User: Which surface of YbdF, an uncharacterized Escherichia coli O157:H7 protein, does this antibody Fv cover?

Target: MDKQSLHETAKRLALELPFVELCWPFGPEFDVFKIGGKIFMLSSELRGVPFINLKSDPQKSLLNQQIYPSIKPGYHMNKKHWISVYPGEEISEALLRDLINDSWNLVVDGLAKRDQKRVRPG

Starting design: VH: QVQLVQSGAEVKKPGASVKVSCKASGYTFDFYFDHWVRQAPGQGLEWIGYINDGFGRIYYNQKFKNRVTMTRDTSTSTAYMELSRLRSEDTAVYYCARWGLSLESDDDLYLIWGQGTTLTVSS VL: DIQMTQSPSSLSASVGDRVTITCKASQSISLDDYNLLNWYQQKPGKAPKLLIYAASNLESGVPSRFSGSGSGTDFTLTISPVQAEDFATYYCQQFMEPPLTFGAGTKLELK

Modelled complex:
Amino acid sequence: MDKQSLHETAKRLALELPFVELCWPFGPEFDVFKIGGKIFMLSSELRGVPFINLKSDPQKSLLNQQIYPSIKPGYHMNKKHWISVYPGEEISEALLRDLINDSWNLVVDGLAKRDQKRVRPG
Amino acid sequence: QVQLVQSGAEVKKPGASVKVSCKASGYTFDFYFDHWVRQAPGQGLEWIGYINDGFGRIYYNQKFKNRVTMTRDTSTSTAYMELSRLRSEDTAVYYCARWGLSLESDDDLYLIWGQGTTLTVSS
Amino acid sequence: DIQMTQSPSSLSASVGDRVTITCKASQSISLDDYNLLNWYQQKPGKAPKLLIYAASNLESGVPSRFSGSGSGTDFTLTISPVQAEDFATYYCQQFMEPPLTFGAGTKLELK
Repeated sequence: MDKQSLHETAKRLALELPFVELCWPFGPEFDVFKIGGKIFMLSSELRGVPFINLKSDPQKSLLNQQIYPSIKPGYHMNKKHWISVYPGEEISEALLRDLINDSWNLVVDGLAKRDQKRVRPG
Repeated sequence: QVQLVQSGAEVKKPGASVKVSCKASGYTFDFYFDHWVRQAPGQGLEWIGYINDGFGRIYYNQKFKNRVTMTRDTSTSTAYMELSRLRSEDTAVYYCARWGLSLESDDDLYLIWGQGTTLTVSS
Repeated sequence: DIQMTQSPSSLSASVGDRVTITCKASQSISLDDYNLLNWYQQKPGKAPKLLIYAASNLESGVPSRFSGSGSGTDFTLTISPVQAEDFATYYCQQFMEPPLTFGAGTKLELK
């Protein structure tokens, strides 16, 4: 995943999920993706290098950080529950989809049961 | 219960410099922007610039680009704005504002203002 | 730079009135369905206070008598009914692009 396509690919993948809202509470440079009023993905940039922030299970987070150099502890975020995904050859679209879906599901699991049923068909 | 506490009032002569501090008291935010805004007597609000938390990026209003410096000491949760080559037109109240997001408790957007620092520039 | 034209510059009202303040941007400050505009209240000698973010979202603790609407270039703050504590100056601010410009303000005065 190169740096020119990371944000656009992540945006497309996130918007494929049910009931995702895209907003810009800090201005157009920061895409914020919500489900049930809660954030599950943030698009950011550091010195011209794009990255995305996602919620992650702490155990999976530590494993992914060991396997994938472009996955790091959440930048200026709770490092136990958040990761940052940077551009890198090892970051496939399939991996990015899995990470985004995992974050969406983690946030949905924390919603009230009524809201979980609304956003999860079946 | 976060509050931004700014340094005290300043009186300066033209050509001098001033450095205003803005310290957050209370809890530390996960992600935030520190903005600086001024208001001349009887006038509206004027945006000076911001420092973007997470990037170390600084944006200055071009009106102030060569005269303003914004810095941050994250260990003390303190933002600074220095304005140089002061003119009488720089007489104003200077506000810091923290625009932040708490990701752990409520995923809430918030905007907190300091109390303001009065700068008087006179001969 | 995006210019923010706020009107009226001042108005007089009685407690119980409905008042409307407008803010017009020199170019669109909307991104998709999201409006990059905040409304602030400022009382003399005090810092501004956020009332409404993203044109229509009430900040926590702000009374429901405040509401915001609009999109693109045209935005409205409505106070209905006006209360004694609402006499203040109101500002809009765009955050579509730096410099993050404010409107000139609208002073709401007791009639």

Model: It covers the target loop from Trp24 to Phe30, nearby strand residues including Ile39 and Phe51, and the loop around Met77. All structures and binding outcomes here are computed, not measured. Numbering is sequential along each chain, and each candidate is compared with the template, the best design so far.

User: Heavy-chain Asp30 grazes target His76, Met77 and Asn78, Asp53 has no steady contact, and Asp107 skims target Lys38 and Ile39. Evaluate Asp30→Thr, Asp53→Pro and Asp107→Gly: better, worse or equivalent?

Model: Probably a worse binder, by prediction, so the template stays. Threonine hydrogen-bonds to target His76, but heavy-chain Gly54 and Phe55 each lose a contact, perhaps because proline constrains their loop.

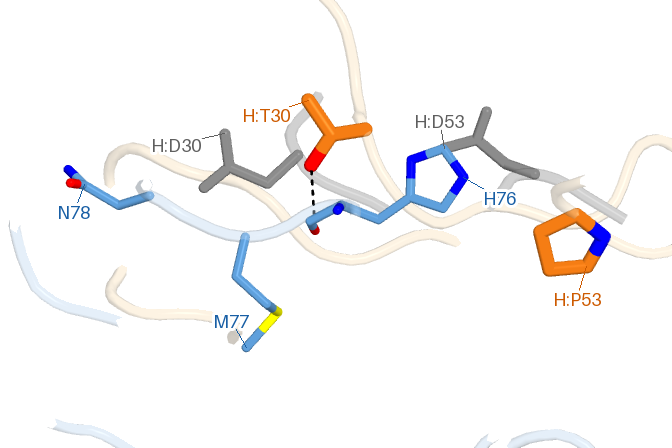
Heavy-chain Asp30→Thr and Asp53→Pro, old side chains gray and new orange, with target His76, Met77 and Asn78 in blue. In every panel, a dashed line is a polar contact in that particular model; the description keeps to bonds found in a majority of the models.

User: Heavy-chain Asp108 lacks steady contacts, light-chain Asp32 touches target Trp24, and light-chain Leu36 covers target Gly27 and Pro28. Would Asp108→Glu, Asp32→Glu and Leu36→Ala destabilise the complex?

Model: Yes, it is predicted to be destabilised. Heavy-chain Glu108 gains a salt bridge to target Lys34, but alanine seems too short to reach the loop.

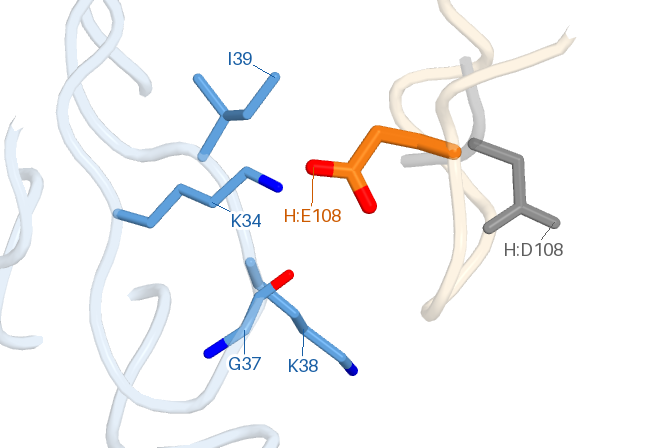
Heavy-chain Asp108→Glu with target Lys34, Lys38 and Ile39.

User: Heavy-chain Asn52 has no steady partner, Gly100 grazes target Phe26, and Leu109 meets target Pro25 and Phe26. Do Asn52→His, Gly100→Lys and Leu109→Ile favour binding or disfavour it?

Model: Neither, the predictions suggest, so the template stands. Isoleucine keeps only target Pro25, and the other two add no contacts.

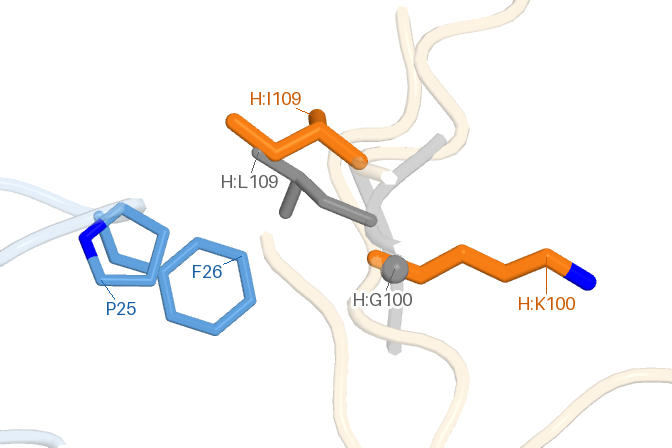
Heavy-chain Leu109→Ile and Gly100→Lys with target Pro25 and Phe26.

User: Heavy-chain Tyr50 skims target Glu29, Phe55 contacts target Phe30, Ser44 and Phe51, and Leu101 meets target Ile39. Do Tyr50→Met, Phe55→Arg and Leu101→Tyr improve complementarity?

Model: No, predicted binding is about unchanged. Arginine hydrogen-bonds to target Ser44, Glu45 and Tyr75, and the new tyrosine to target Lys34, but losses elsewhere may offset this.

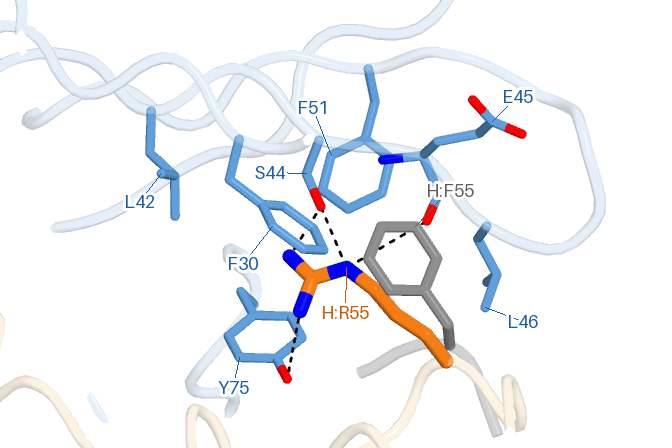
Heavy-chain Phe55→Arg with target Phe30, Ser44, Glu45 and Tyr75.

User: Light-chain Leu31 rests on target Trp24 and Pro28, light-chain Leu100 lacks steady contacts, and heavy-chain Asp30 still grazes the target's Met77 loop. How do Leu31→Arg, Leu100→Tyr and Asp30→Thr rate?

Model: A better binder, as computed, and the new template. Arginine keeps leucine's packing and hydrogen-bonds to the target's Pro28 backbone, threonine settles against target Met77, and tyrosine makes only glancing contact. Arginine's long stem and polar tip plausibly suit this loop, though no mutation is isolated.

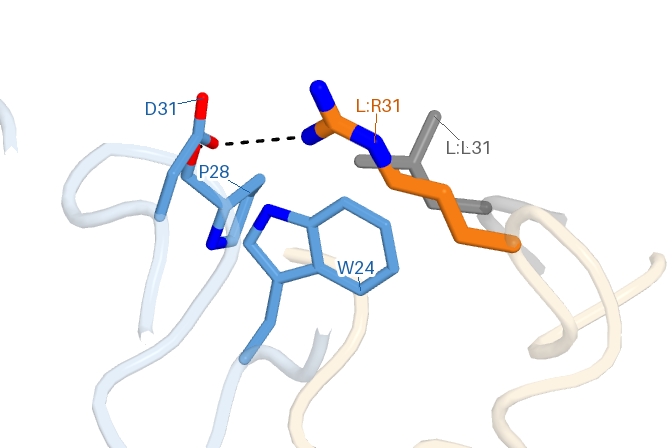
Light-chain Leu31→Arg with target Trp24, Pro28 and Asp31.

User: Heavy-chain Asp107 now touches target Lys38, bonds backbone to backbone with target Ile39 and salt-bridges target Lys55. Would Asp107→Gly alone destabilise the complex?

Model: No, modelled stability stays about the same, and the template is kept. Glycine merely brushes target Ile39, so the salt bridge appears dispensable.

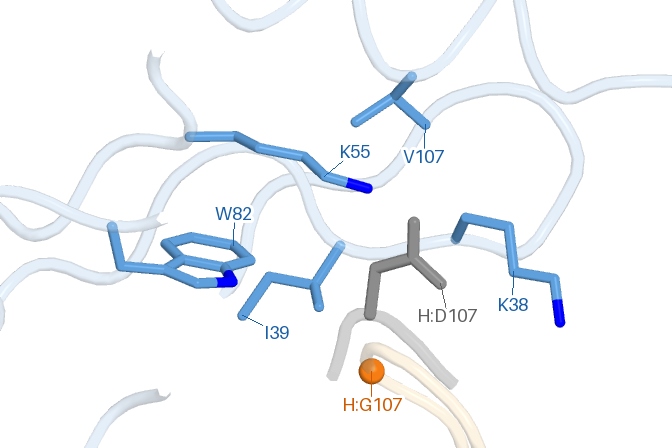
Heavy-chain Asp107→Gly with target Lys38, Ile39 and Lys55.

User: Heavy-chain Thr30 touches target Met77, Arg57 salt-bridges target Glu29 and hydrogen-bonds to target Ser44 and Glu45, and Leu103 contacts target Asn78. Do Thr30→Gln, Arg57→His and Leu103→Arg favour binding?

Model: They strongly disfavour predicted binding. Histidine hydrogen-bonds to target Glu29 but loses the other two polar partners, glutamine shifts to target His76, and the new arginine finds no partner. Histidine's shorter reach may be part of the cost.

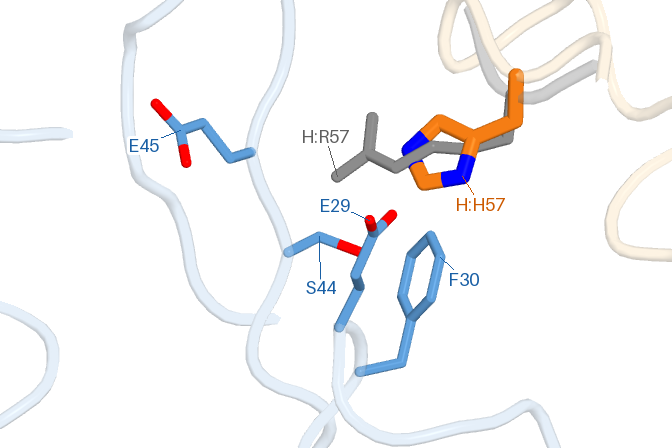
Heavy-chain Arg57→His with target Glu29, Phe30, Ser44 and Glu45.

User: Heavy-chain Phe31 nestles among target Phe26, Phe30, Leu42 and Met77, heavy-chain Leu103 meets target Asn78, and light-chain Phe95 skims target Gly27 and Pro28. Do Phe31→Leu, Leu103→Ser and Phe95→Ile improve complementarity?

Model: No, computed binding worsens greatly. The new leucine loses target Phe30 and Leu42, serine disengages, and isoleucine hardly reaches the target. This hydrophobic patch may need a full aromatic ring.

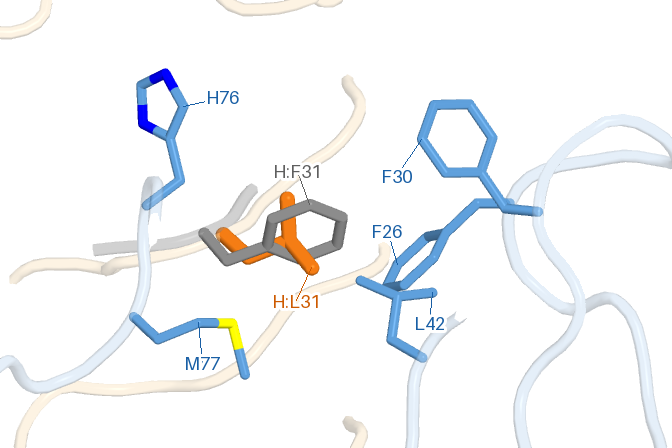
Heavy-chain Phe31→Leu with target Phe26, Phe30, Leu42 and Met77.

User: Light-chain Asp32 lies against target Trp24. Evaluate Asp32→Glu with heavy-chain Leu103→Glu and light-chain Phe95→Ile, whose old contacts are as just described.

Model: A better predicted binder, which becomes the template. Light-chain Glu32 salt-bridges target Lys11, isoleucine meets target Pro25, and heavy-chain Glu103 keeps a backbone bond to target Asn78. Glutamate's extra reach may help, but the same light-chain mutation forms no such bridge in the Leu36→Ala candidate, so context seems to matter.

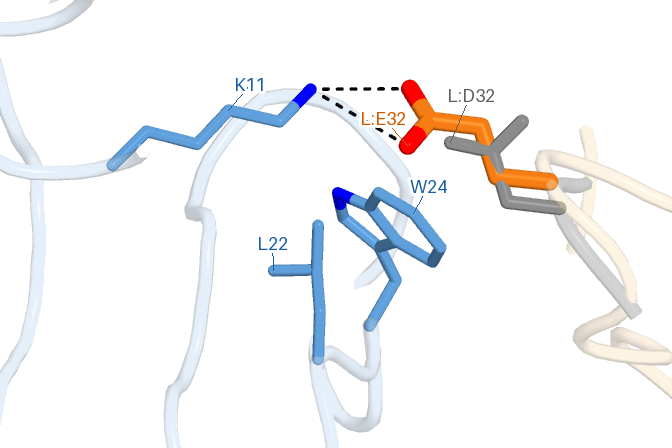
Light-chain Asp32→Glu with target Lys11, Leu22 and Trp24.

User: Heavy-chain Asp107 holds target Lys38, Ile39 and Lys55, light-chain Arg31 holds target Trp24 and Pro28, and light-chain Leu36 touches target Gly27. Would Asp107→Gly, Arg31→Lys and Leu36→Phe destabilise the complex?

Model: Yes, severely, in the prediction. Phenylalanine spreads over target Trp24, Gly27 and Pro28 while lysine nearly loses contact, possibly crowded out by the ring.

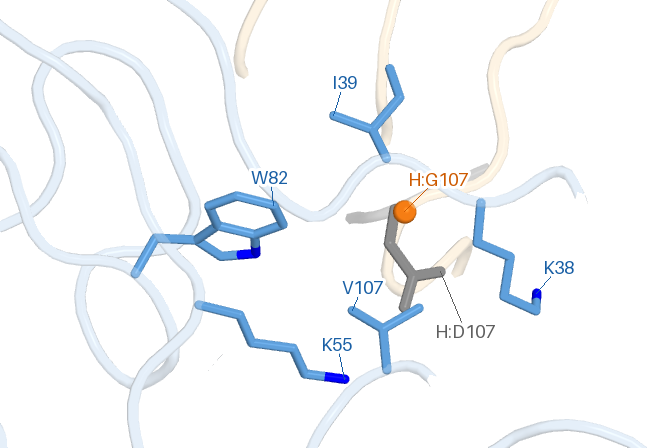
Heavy-chain Asp107→Gly with target Lys38, Ile39, Lys55 and Trp82.

User: Heavy-chain Leu109 sits on target Pro25 and Phe26. Does Leu109→Asp, with the same heavy-chain Asp107→Gly and light-chain Arg31→Lys, favour binding or disfavour it?

Model: Neither, as modelled, so the template remains. The new aspartate salt-bridges target Lys34, and lysine retains arginine's contacts. That points to light-chain Phe36 as the previous candidate's problem, unless the new bridge is compensating here.

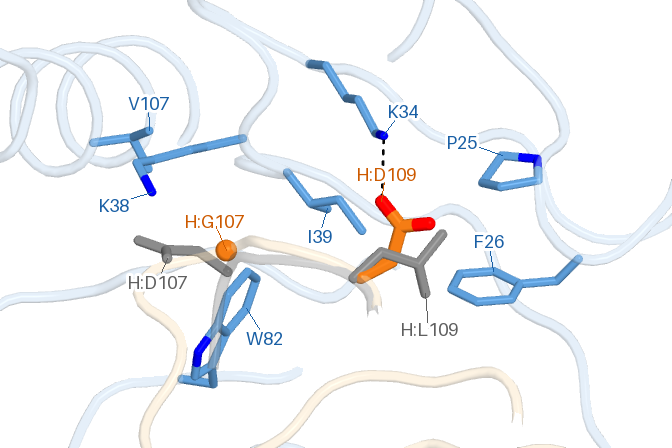
Heavy-chain Asp107→Gly and Leu109→Asp with target Pro25, Phe26, Lys34 and Ile39.

User: Heavy-chain Phe33 contacts target Phe26 and Phe30, while heavy-chain Asp107 and light-chain Glu32 pair with target Lys55 and Lys11 respectively. Do Phe33→Tyr, Asp107→Trp and Glu32→Val improve complementarity?

Model: No, predicted binding worsens. Tyrosine adds a hydrogen bond to target Glu29, but both salt bridges vanish, and tryptophan lies against target Met77, Asn78 and Trp82. Since glycine is tolerated at heavy-chain 107, bulk is a likelier problem there than lost charge.

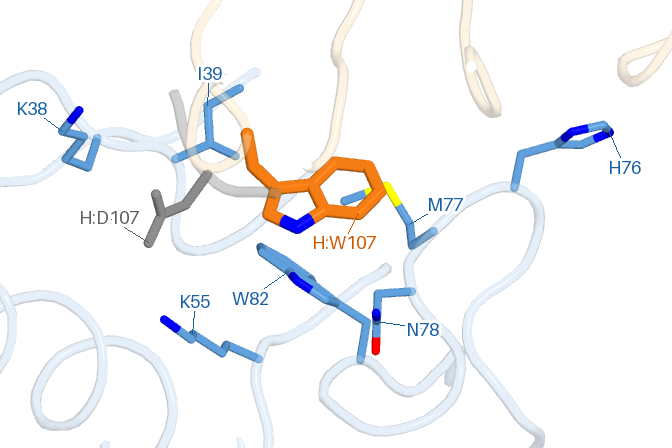
Heavy-chain Asp107→Trp with target Lys55, Met77, Asn78 and Trp82.

User: Heavy-chain Thr30 touches target Met77, heavy-chain Asp108 salt-bridges target Lys38, and light-chain Arg31 grips target Trp24 and Pro28. Are Thr30→Asp, Asp108→Ile and Arg31→Lys better, worse or equivalent?

Model: About equivalent in predicted binding, and not carried forward. Lysine preserves arginine's contacts, and isoleucine still leans on target Lys38. The new aspartate's hydrogen bond to target His76 may offset the lost bridge.

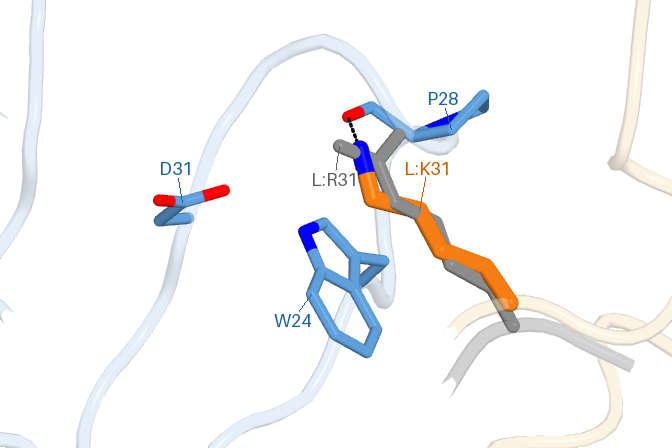
Light-chain Arg31→Lys with target Trp24, Pro28 and Asp31.

User: Heavy-chain Gly56 makes no lasting contact. Would you expect Gly56→Asp to destabilise the complex?

Model: No, the complex is predicted to be stabilised, making this the template. Aspartate rests against target Leu46 and salt-bridges target Arg47. This lone mutation earns the credit, probably through that charge pairing.

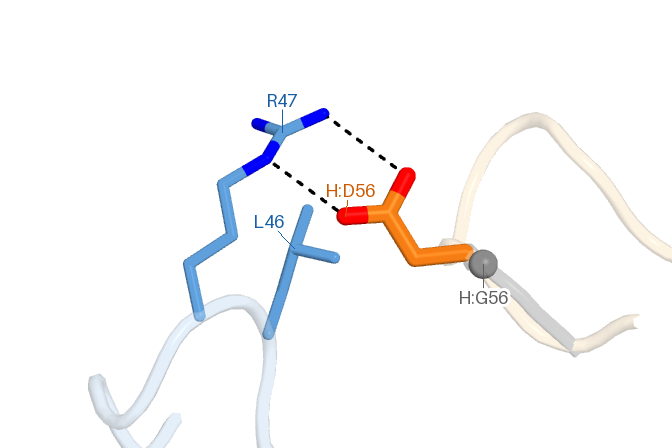
Heavy-chain Gly56→Asp with target Leu46 and Arg47.

User: Which design ranks highest, and what does this target want?

Model: The best design is: VH: QVQLVQSGAEVKKPGASVKVSCKASGYTFTFYFDHWVRQAPGQGLEWIGYINDGFDRIYYNQKFKNRVTMTRDTSTSTAYMELSRLRSEDTAVYYCARWGLSEESDDDLYLIWGQGTTLTVSS VL: DIQMTQSPSSLSASVGDRVTITCKASQSISREDYNLLNWYQQKPGKAPKLLIYAASNLESGVPSRFSGSGSGTDFTLTISPVQAEDFATYYCQQIMEPPYTFGAGTKLELK

It carries heavy-chain Asp30→Thr, Gly56→Asp and Leu103→Glu, plus light-chain Leu31→Arg, Asp32→Glu, Phe95→Ile and Leu100→Tyr. Its predicted binding is far better than the start's, with a confidently modelled interface.

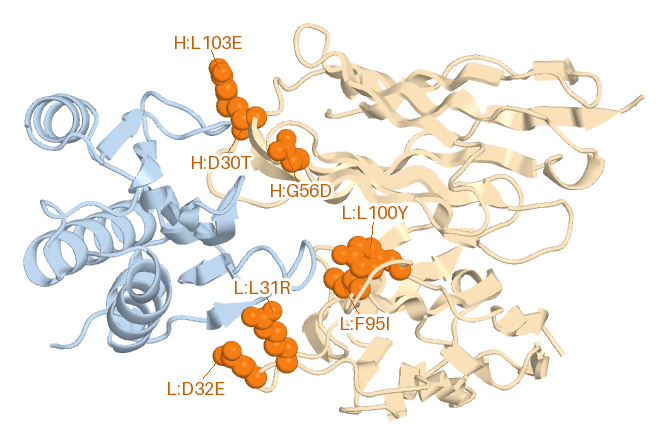
The final complex, target pale blue and binder pale orange, with side chains that differ from the start as orange spheres.

The predictions favour an aromatic centre, with heavy-chain Phe31, Phe33 and Trp99 around target Phe26 and Phe30. Complementary charges surround it: heavy-chain Asp56 for target Arg47, heavy-chain Arg57 for target Glu29, and light-chain Glu32 for target Lys11. Only the first of these is supported by a single mutation. Along target Trp24 to Pro28, they favour a long basic side chain at light-chain 31 and leucine at light-chain 36.

Heavy-chain 107 to 109 tolerate several substitutions, so not every salt bridge appears essential. Judging from combined mutations, avoid shrinking heavy-chain Phe31 or Arg57, placing tryptophan at heavy-chain 107, or making light-chain 36 much smaller or larger.